# Side-chain substitutions in a minibinder against a phage helix-turn-helix protein

A tyrosine, offering both an aromatic face and a polar hydroxyl, stands near the start of a helix in the target, a helix-turn-helix DNA-binding protein from an unclassified member of the Caudoviricetes. It borders a largely hydrophobic surface addressed here by a helical minibinder of 89 residues. All structures and binding outcomes below are in silico predictions, a model's assessment of the interface rather than measurements.

Target sequence: MVKETIGNRLKSELIKNKLSPGELRRRAEEFGVKIESNSLSNYMSGNRTPDYKTLLALSKVLEKPMTYFLGDEFEEWERKKFIDGKHRTAITIDQAN

Starting binder sequence: SKSKDEVIEEGKDRLENEVSDLMDEGNYEEAVEEMIEIVREVVIVAEEKHLEFLAGIYYRLKQAKDNVDPEKVEELSEELLEKVKELRQ

Predicted starting complex, target first:
Amino acid sequence: MVKETIGNRLKSELIKNKLSPGELRRRAEEFGVKIESNSLSNYMSGNRTPDYKTLLALSKVLEKPMTYFLGDEFEEWERKKFIDGKHRTAITIDQAN
Amino acid sequence: SKSKDEVIEEGKDRLENEVSDLMDEGNYEEAVEEMIEIVREVVIVAEEKHLEFLAGIYYRLKQAKDNVDPEKVEELSEELLEKVKELRQ
């Protein structure tokens, strides 16, 4: 579950940011983490989870918080706050197009 | 439904008593599971500025569940307790 979420979101962010896996690895070194090519491949396929330092470095490169990579547990927090009562909704709905 | 203060106080109490008792009994796997549940509950009421830190602790707890190391579990317990006390700020 967490393995698949991390892997899918890494792949999605590479596509969105137009980054190769090699470029992602090079940028992670700027945050102090050396990632081997086969390790990154395993993270993206969902075969392994990165350790905490590695995931943190990847989140900084991709400019996404740890919560984005951990998925449902932290996205539920966002949904509950929205439902519980903030009125921003009537104006924002039309921006989807 | 529970208020933010009630959730935080319950989390603190569980860390100081239930988690501490489990670790004293050598039940480190159960202690990790209890801490995971505490994080899930406090995340719901935490202010946004705390979410990244809580996500980090949550991730380390999930990994600790796979390879239980008593020393690391005790460190995580102390870190989580300190953070829960900060949630009221």
């Amino acid at each position: 579950m967490v393995k698949e979420t991390i892997g899918n979101r890494l792949k999605s962010e590479l596509i969105k940011n137009k980054l190769s896996p090699g470029e992602l690895r090079r940028r992670a070194e700027e945050f102090g983490v050396k990632i081997e090519s086969n390790s990154l491949s395993n993270y993206m396929s969902g075969n392994r989870t990165p350790d905490y330092k590695t995931l943190l470095a990847l989140s900084k490169v991709l400019e996404k918080p740890m919560t984005y990579f951990l998925g449902d547990e932290f996205e539920e927090w966002e949904r509950k706050k929205f439902i519980d009562g903030k009125h921003r909704t009537a104006i924002t709905i039309d921006q989807a197009n | 439904s529970k208020s933010k203060d009630e959730v935080i106080e319950e989390g603190k109490d569980r860390l100081e008593n239930e988690v501490s008792d489990l670790m004293d009994e050598g039940n480190y796997e159960e202690a990790v599971e209890e801490m995971i549940e505490i994080v899930r509950e406090v995340v719901i009421v935490a202010e946004e500025k705390h979410l990244e830190f809580l996500a980090g602790i949550y991730y380390r707890l999930k990994q600790a569940k796979d390879n239980v190391d008593p020393e690391k579990v005790e460190e995580l317990s102390e870190e989580l307790l300190e953070k829960v006390k900060e949630l009221r700020q």

The starting design engages the target mainly through helix 3. Binder Y59 lies among target I6, P50, L55, L70 and that tyrosine, Y52, which binder R60 also touches. Binder Y59 and Q63 hydrogen-bond to the backbone of target P50, while binder E52 meets target P65 and M66. Binder R40, V43, A55 and Y58 together cover target E73, F74 and W77.

Each trial is built on and compared with the best design so far, called the template. Substitutions always refer to binder positions.

## Trial 1: E52D

E52D, in helix 3, lowers predicted affinity. The template's glutamate lies against target P65 and M66 and hydrogen-bonds to the M66 backbone, whereas the aspartate variant cannot be placed reliably on the target. Aspartate keeps the charge but is shorter by a methylene, so the carboxylate may no longer reach its partner. The starting design remains the template.

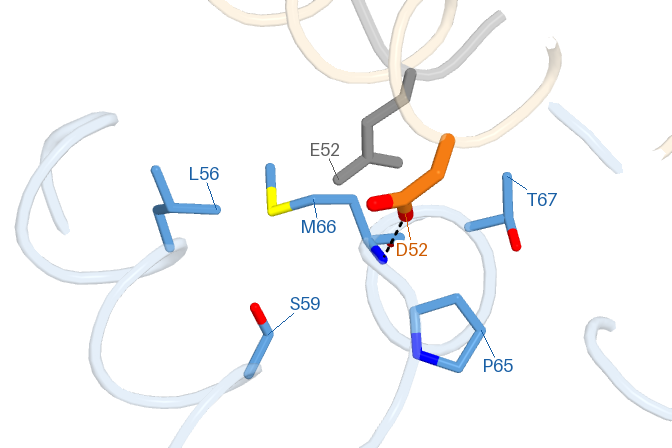
E52D near target P65, M66 and T67, with the old side chain in gray, the new one in orange and target residues in blue. Throughout, dashed lines are the polar contacts of just the one model drawn; the description keeps to bonds found in a majority of the models.

## Trial 2: F53L/R60I

With F53L/R60I, both in helix 3, the modelled interaction gets much stronger. Binder F53 has no persistent target contact, and L53 only grazes target Y52. Position 60 rests on Y52 both before and after, but isoleucine offers the ring a compact hydrocarbon surface in place of a long, charged side chain.

The binder also shifts. Its helix 1 residues L15 and E16 now meet Y52, and E16 reaches target L56. In exchange, binder V43 leaves target W77, and binder Y58 loses its hydrogen bond and packing with target E73. Better enclosure of Y52 plausibly explains the gain, though neither substitution can be credited alone. The pair is carried forward as the new template.

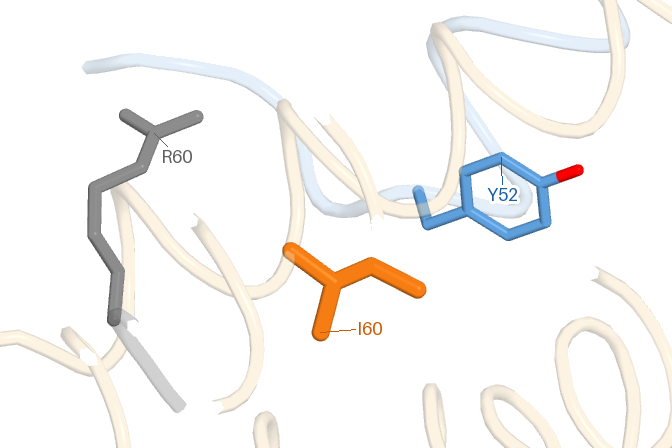
R60I beside target Y52, with the old binder superposed on the new pose.

## Trial 3: S20K/L81G

S20K in helix 1, combined with L81G in helix 4, greatly reduces predicted binding. Binder S20 hydrogen-bonds to the backbone of target K53; the lysine instead pairs with target D51, and the salt bridge from binder D21 to K53 disappears. Binder L81 nestles among target W77, E78 and F82, whereas glycine merely brushes the aromatic rings. Glycine removes hydrophobic surface and tends to destabilize helices, but either substitution could be responsible. Neither is kept.

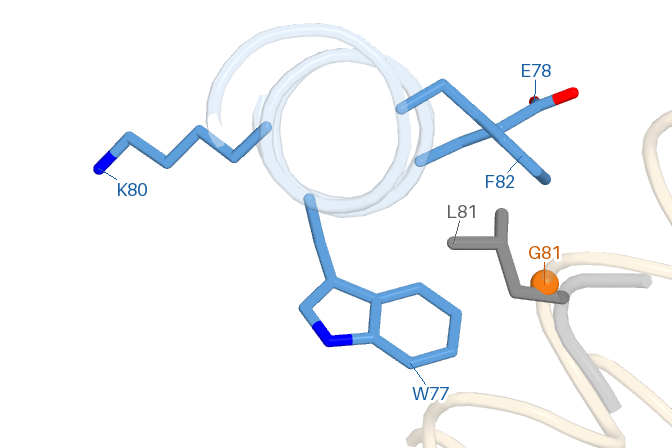
L81G with target W77, E78, K80 and F82.

## Trial 4: E52L

E52L is strongly disfavored by the calculation. The glutamate's contacts with target P65 and M66 give way to a complex with no well-defined arrangement. Leucine could in principle pack against these residues, but its side chain cannot accept a hydrogen bond from the M66 backbone. Together with E52D, this suggests that the position needs both reach and a polar tip.

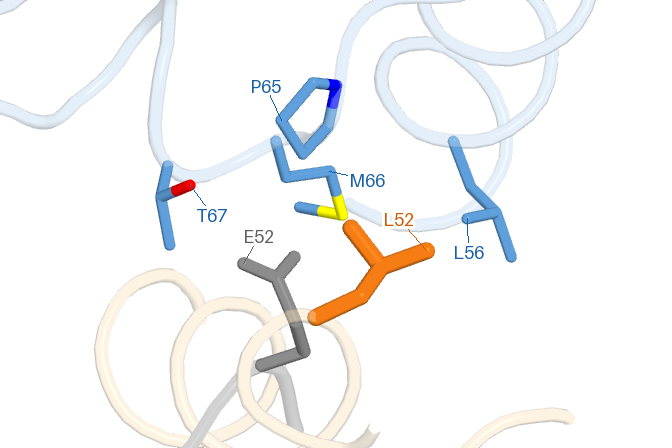
E52L with target L56, P65, M66 and T67.

## Trial 5: E16Y/E74V

Predicted affinity is much lower for E16Y/E74V, in helices 1 and 4. Binder E16 lies along target Y52 and L56, but the tyrosine makes no lasting contact, and position 74 stays off the target in both designs. The pose shifts, restoring the hydrogen bond from binder Y58 to target E73 while separating binder L15 from Y52 and binder S20 and D21 from target K53. The bulky ring may dislodge helix 1, although valine, a poor helix former, could also contribute. The template is unchanged.

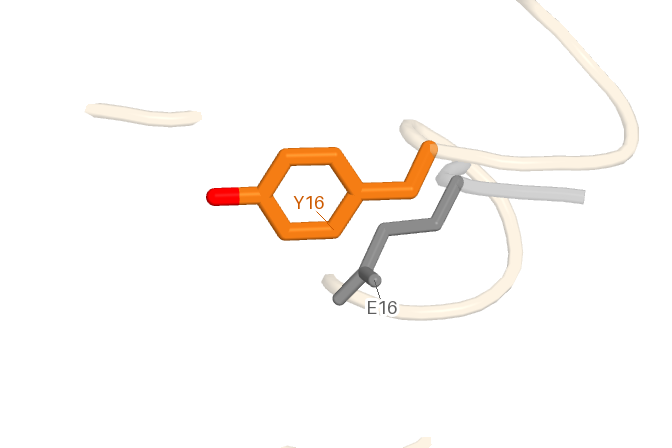
E16Y, with the old binder superposed on the new pose and no target residue near enough to draw.

## Trial 6: G56F

G56F, in helix 3, makes predicted binding far weaker. The glycine sits just within reach of target Y52 and M66, and with phenylalanine there the model finds no convincing complex. Glycine probably lets the helix approach the target closely, leaving no room for a ring, so it is retained.

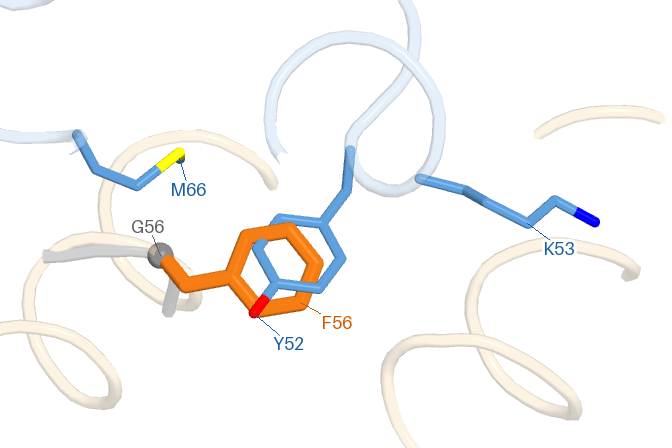
G56F near target Y52, K53 and M66, with the variant superposed on the template's pose.

## Trial 7: Y58F

The modelled interaction gets weaker with Y58F, in helix 3. The tyrosine packs against target L70, F74 and W77; phenylalanine keeps F74 and W77 but trades L70 for E73. Farther away, binder S20 and D21 lose target K53, and binder D24 loses target D51. Y58 makes no hydrogen bond to the target in this template, so a broken bond cannot explain the result. The hydroxyl may instead help position the ring, and tyrosine stays.

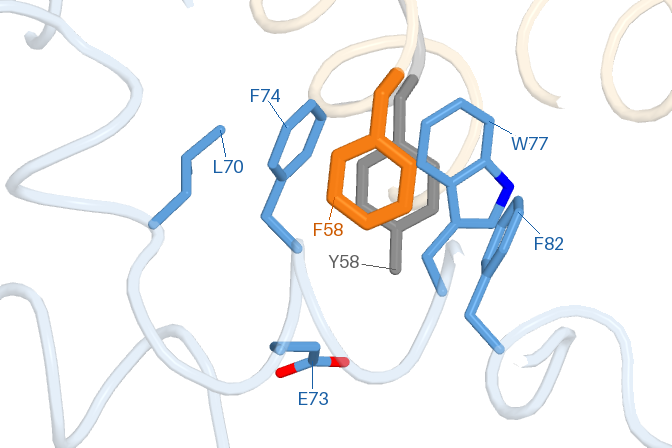
Y58F among target L70, E73, F74 and W77.

## Trial 8: L51F

L51F, in helix 3, improves predicted binding. The leucine makes no sustained contact with the target, whereas phenylalanine reaches target T67 and F74. The larger ring appears to extend the hydrophobic interface into available space and gives F74 an aromatic partner. As the only substitution in this trial, it accounts for the gain, and it joins F53L/R60I in the template.

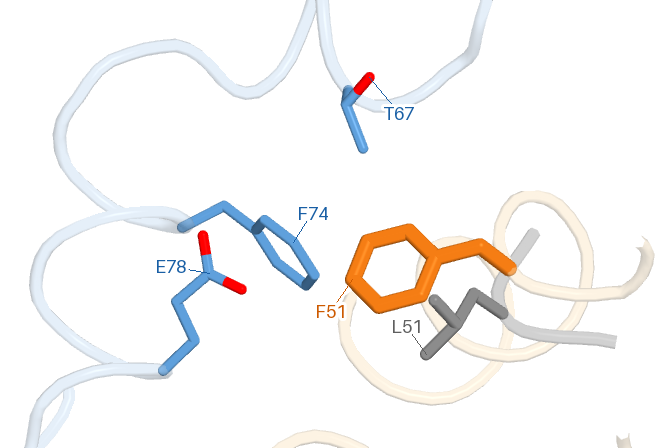
L51F with target T67, F74 and E78.

## Trial 9: D24H/Y59F

For D24H/Y59F, in helices 1 and 3, predicted binding is much weaker. Binder D24 sits against the like-charged target D51, and histidine relieves that pairing but makes scarcely any contact. At position 59, phenylalanine stays among target I6, Y52, L55 and L70 and gains T49, but loses M66 and the hydrogen bond to the P50 backbone. Binder Q63 also loses its hydrogen bond to target T49. These losses may outweigh any electrostatic relief, though the trial does not separate the substitutions. Neither is adopted.

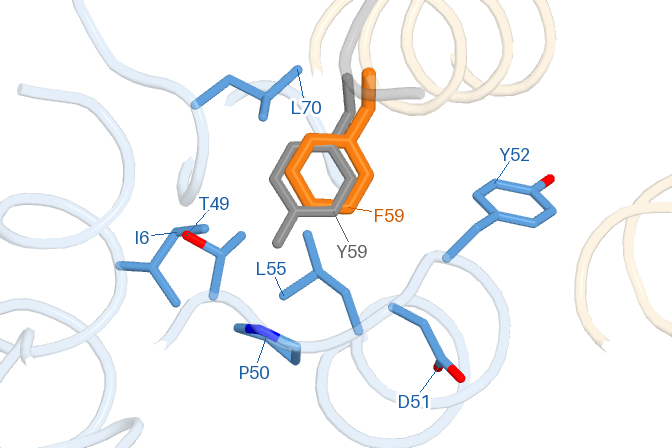
Y59F among target I6, T49, P50, Y52, L55 and L70.

## Trial 10: Y58F

Tried on the template containing F51, Y58F reduces predicted binding sharply. The ring again exchanges target L70 for E73 while keeping F74 and W77. This time, binder S77 and V84 lose target W77, and binder K62 loses target V2. The distant losses differ from those of trial 7, so the mechanism is uncertain, but the calculation prefers tyrosine in both backgrounds.

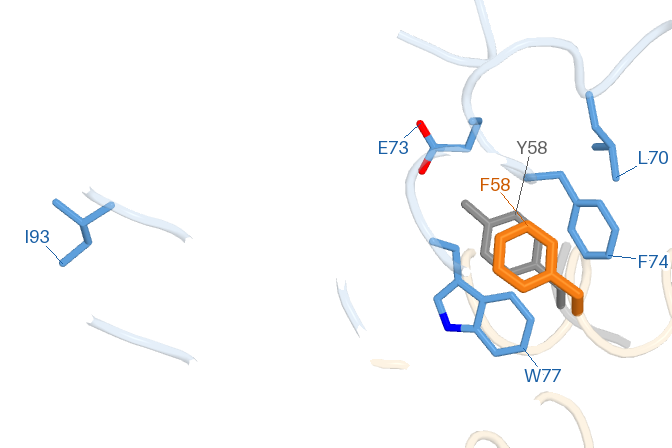
Y58F with target L70, E73, F74, W77 and I93.

## Trial 11: K62R/E78K

K62R/E78K, in helices 3 and 4, lowers predicted affinity substantially. In the template, binder K62 packs against target V2 and E73 and forms a salt bridge with the latter, while binder E78 lightly touches target F82 and R88. The variant has no dependable binding geometry. Arginine's broader tip may fit poorly, or the lysine at position 78 may repel R88; the causes cannot be distinguished. Both substitutions are discarded.

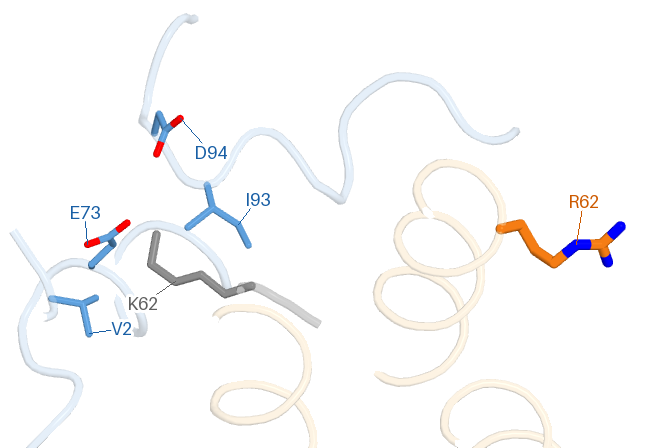
K62R near target V2 and E73, with the variant superposed on the template's pose.

## Trial 12: Q63D

With Q63D, in helix 3, the modelled interaction gets far weaker. Glutamine hydrogen-bonds to target T49 and the P50 backbone, whereas the aspartate variant is not docked with any certainty. Aspartate is shorter, lacks the amide's hydrogen-bond donor and would bring negative charge toward target D51. Any of these could make it unsuitable for this loop, and Q63 is kept.

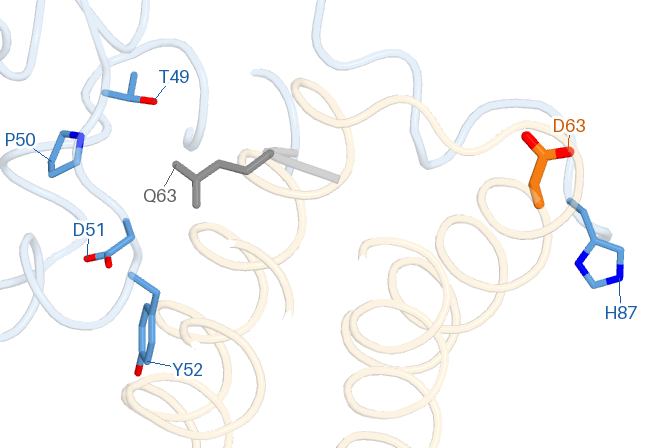
Q63D beside target T49, P50 and D51, with the variant superposed on the template's pose.

## Trial 13: S77T/L81R

The calculation strongly disfavors S77T/L81R, both in helix 4. Binder S77 hydrogen-bonds to target W77, and binder L81 packs among target W77, E78, K80 and F82. No reliable complex emerges for the variant. Threonine keeps the hydroxyl but adds a branch, while arginine places charge in a partly aromatic pocket beside a lysine. Either could disrupt the fit, and neither is carried forward.

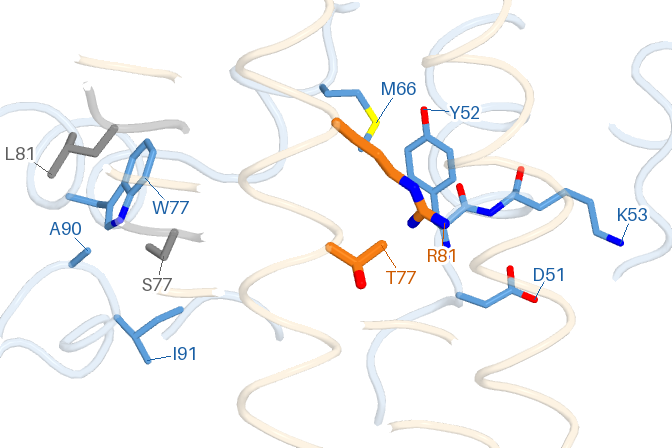
S77T/L81R with target residues including Y52, M66 and W77, with the variant superposed on the template's pose.

## Trial 14: D24E/I60R

Predicted binding is greatly reduced by D24E/I60R, in helices 1 and 3. The template sets binder D24 against target D51 and binder I60 against target Y52, but the variant's placement is unresolved. Glutamate preserves the like-charge pairing on a longer side chain, and arginine reverses part of trial 2. The result is consistent with a preference for isoleucine beside Y52, but D24E prevents a firm attribution. The template stands.

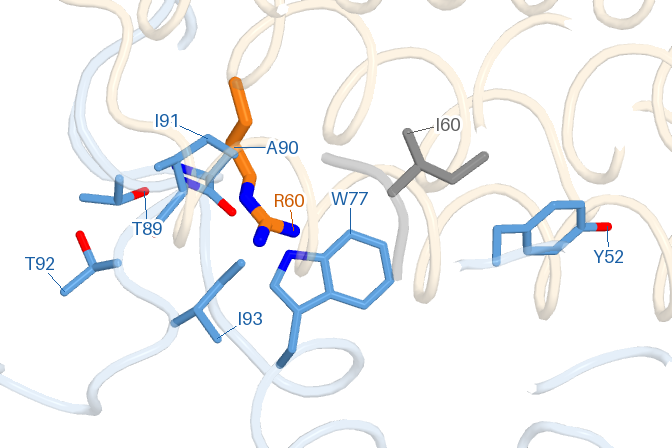
I60R with target residues including Y52 and W77, with the variant superposed on the template's pose.

## Trial 15: L81Y

L81Y, in helix 4, gives a much lower predicted affinity. Leucine fits among target W77, E78, K80 and F82, whereas tyrosine leaves the model without a credible pose. The large, rigid ring probably cannot be accommodated. Glycine and arginine were each tried with another substitution, so this is the most direct evidence for keeping leucine.

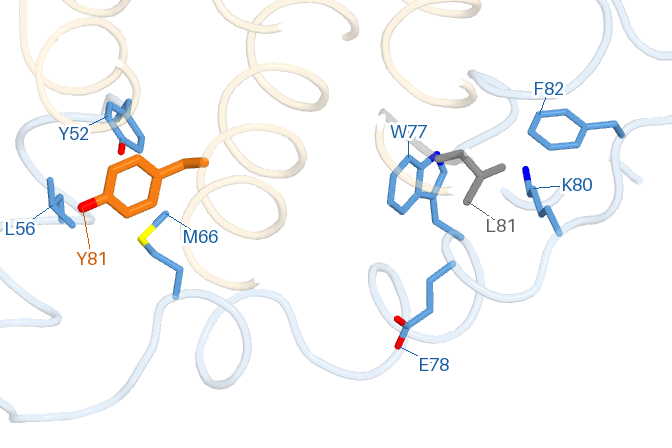
L81Y with target residues including W77, E78, K80 and F82, with the variant superposed on the template's pose.

## Trial 16: Y59F

On its own, Y59F makes the modelled interaction much weaker. The ring retains target I6, Y52, L55, M66 and L70 and adds V2 and T49, but the hydrogen bond to the P50 backbone is gone. As in trial 9, binder Q63 loses its bond to T49, and binder S20 its bond to target K53. Extra packing apparently cannot replace a hydroxyl that anchors the ring to the target's loop. Y59 remains in the template.

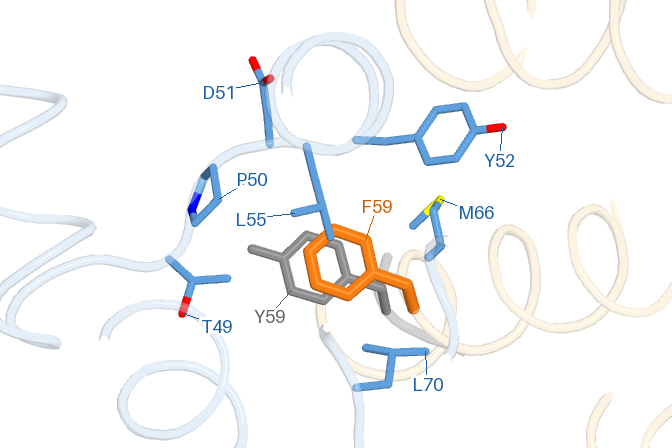
Y59F among target T49, P50, Y52, L55, M66 and L70.

## Trial 17: K62H/E75R

Predicted binding is far weaker with K62H/E75R, in helices 3 and 4. Histidine keeps the lysine's contact with target V2 but loses both packing and the salt bridge with target E73, as might be expected of a shorter, mostly neutral side chain. Position 75 does not engage the target before or after. Binder L81 also loses target F82, and binder K85 its hydrogen bonds to the backbone of target E78 and K80. The missing salt bridge is a plausible cause, but an indirect effect of E75R is not excluded. The pair is dropped.

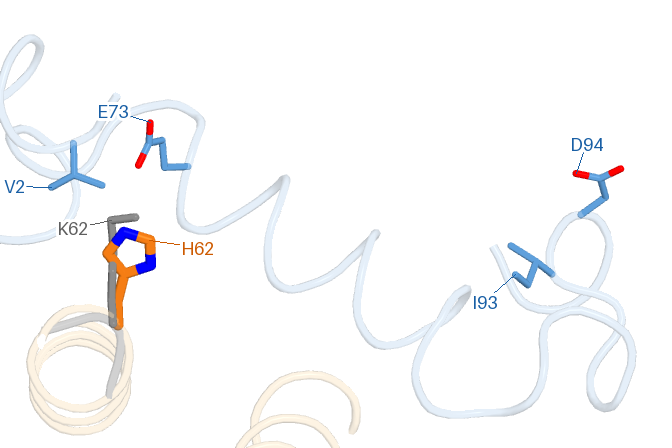
K62H with target V2, E73, I93 and D94.

## Trial 18: E52K

E52K, in helix 3, is heavily disfavored by the calculation. The glutamate's contacts with target P65 and M66 vanish as the binder adopts a different pose. There, the lysine forms salt bridges with target D72 and E75 but also approaches the like-charged target R9. Lysine cannot accept the backbone hydrogen bond, and the new ion pairs apparently do not compensate for leaving the original arrangement. Glutamate is retained.

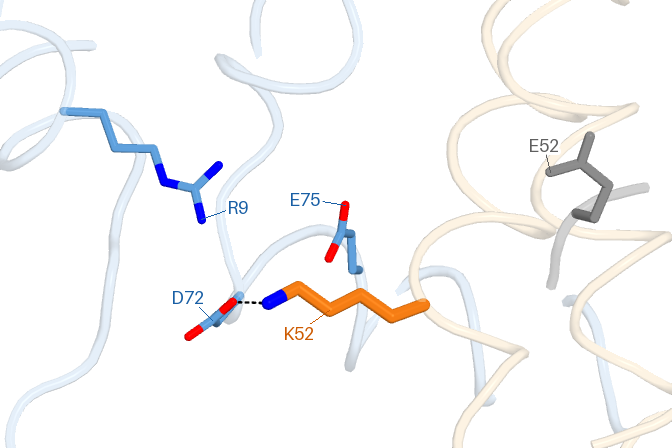
E52K near target R9, D72 and E75, with the old binder superposed on the new pose.

## The design carrying L51F/F53L/R60I

The best design overall is the template from trial 8. Its predicted binding is much stronger than that of the starting design, and its interface is modelled with confidence.

Final binder sequence: SKSKDEVIEEGKDRLENEVSDLMDEGNYEEAVEEMIEIVREVVIVAEEKHFELLAGIYYILKQAKDNVDPEKVEELSEELLEKVKELRQ

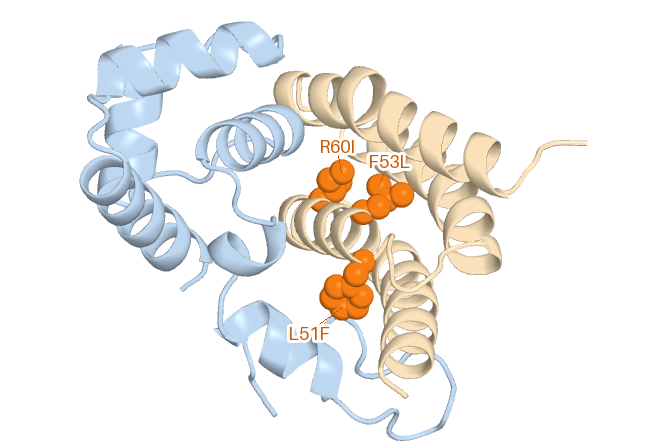
The whole complex, with the target in pale blue, the binder in pale orange and the L51F/F53L/R60I side chains as orange spheres.

## What the target asks of a binder

The predictions favor a helix that lays hydrophobic side chains across the target and secures them with precisely placed polar groups. On binder helix 3, Y59 fills the pocket beside target Y52 and bonds to the P50 backbone, while Y58 and F51 cover target F74. Binder E52 supplies a long acceptor for the M66 backbone, and Q63 a neutral amide for target T49 and P50. Position 56 is best left small, and position 81 in helix 4 suits a medium-sized aliphatic residue between target W77 and F82.

Evidence from paired substitutions is less specific. It favors binder L53 and I60 near target Y52, binder K62 opposite target E73, and preserving the contacts that helix 1 makes with target Y52, K53 and L56.

The predictions argue against removing the hydroxyl from binder Y58 or Y59, shortening E52 or making it nonpolar or basic, placing aspartate at position 63, and forcing rings into positions 56 or 81. Added aromatic bulk is favored at position 51, where it reaches target T67 and F74 with the surrounding interface intact.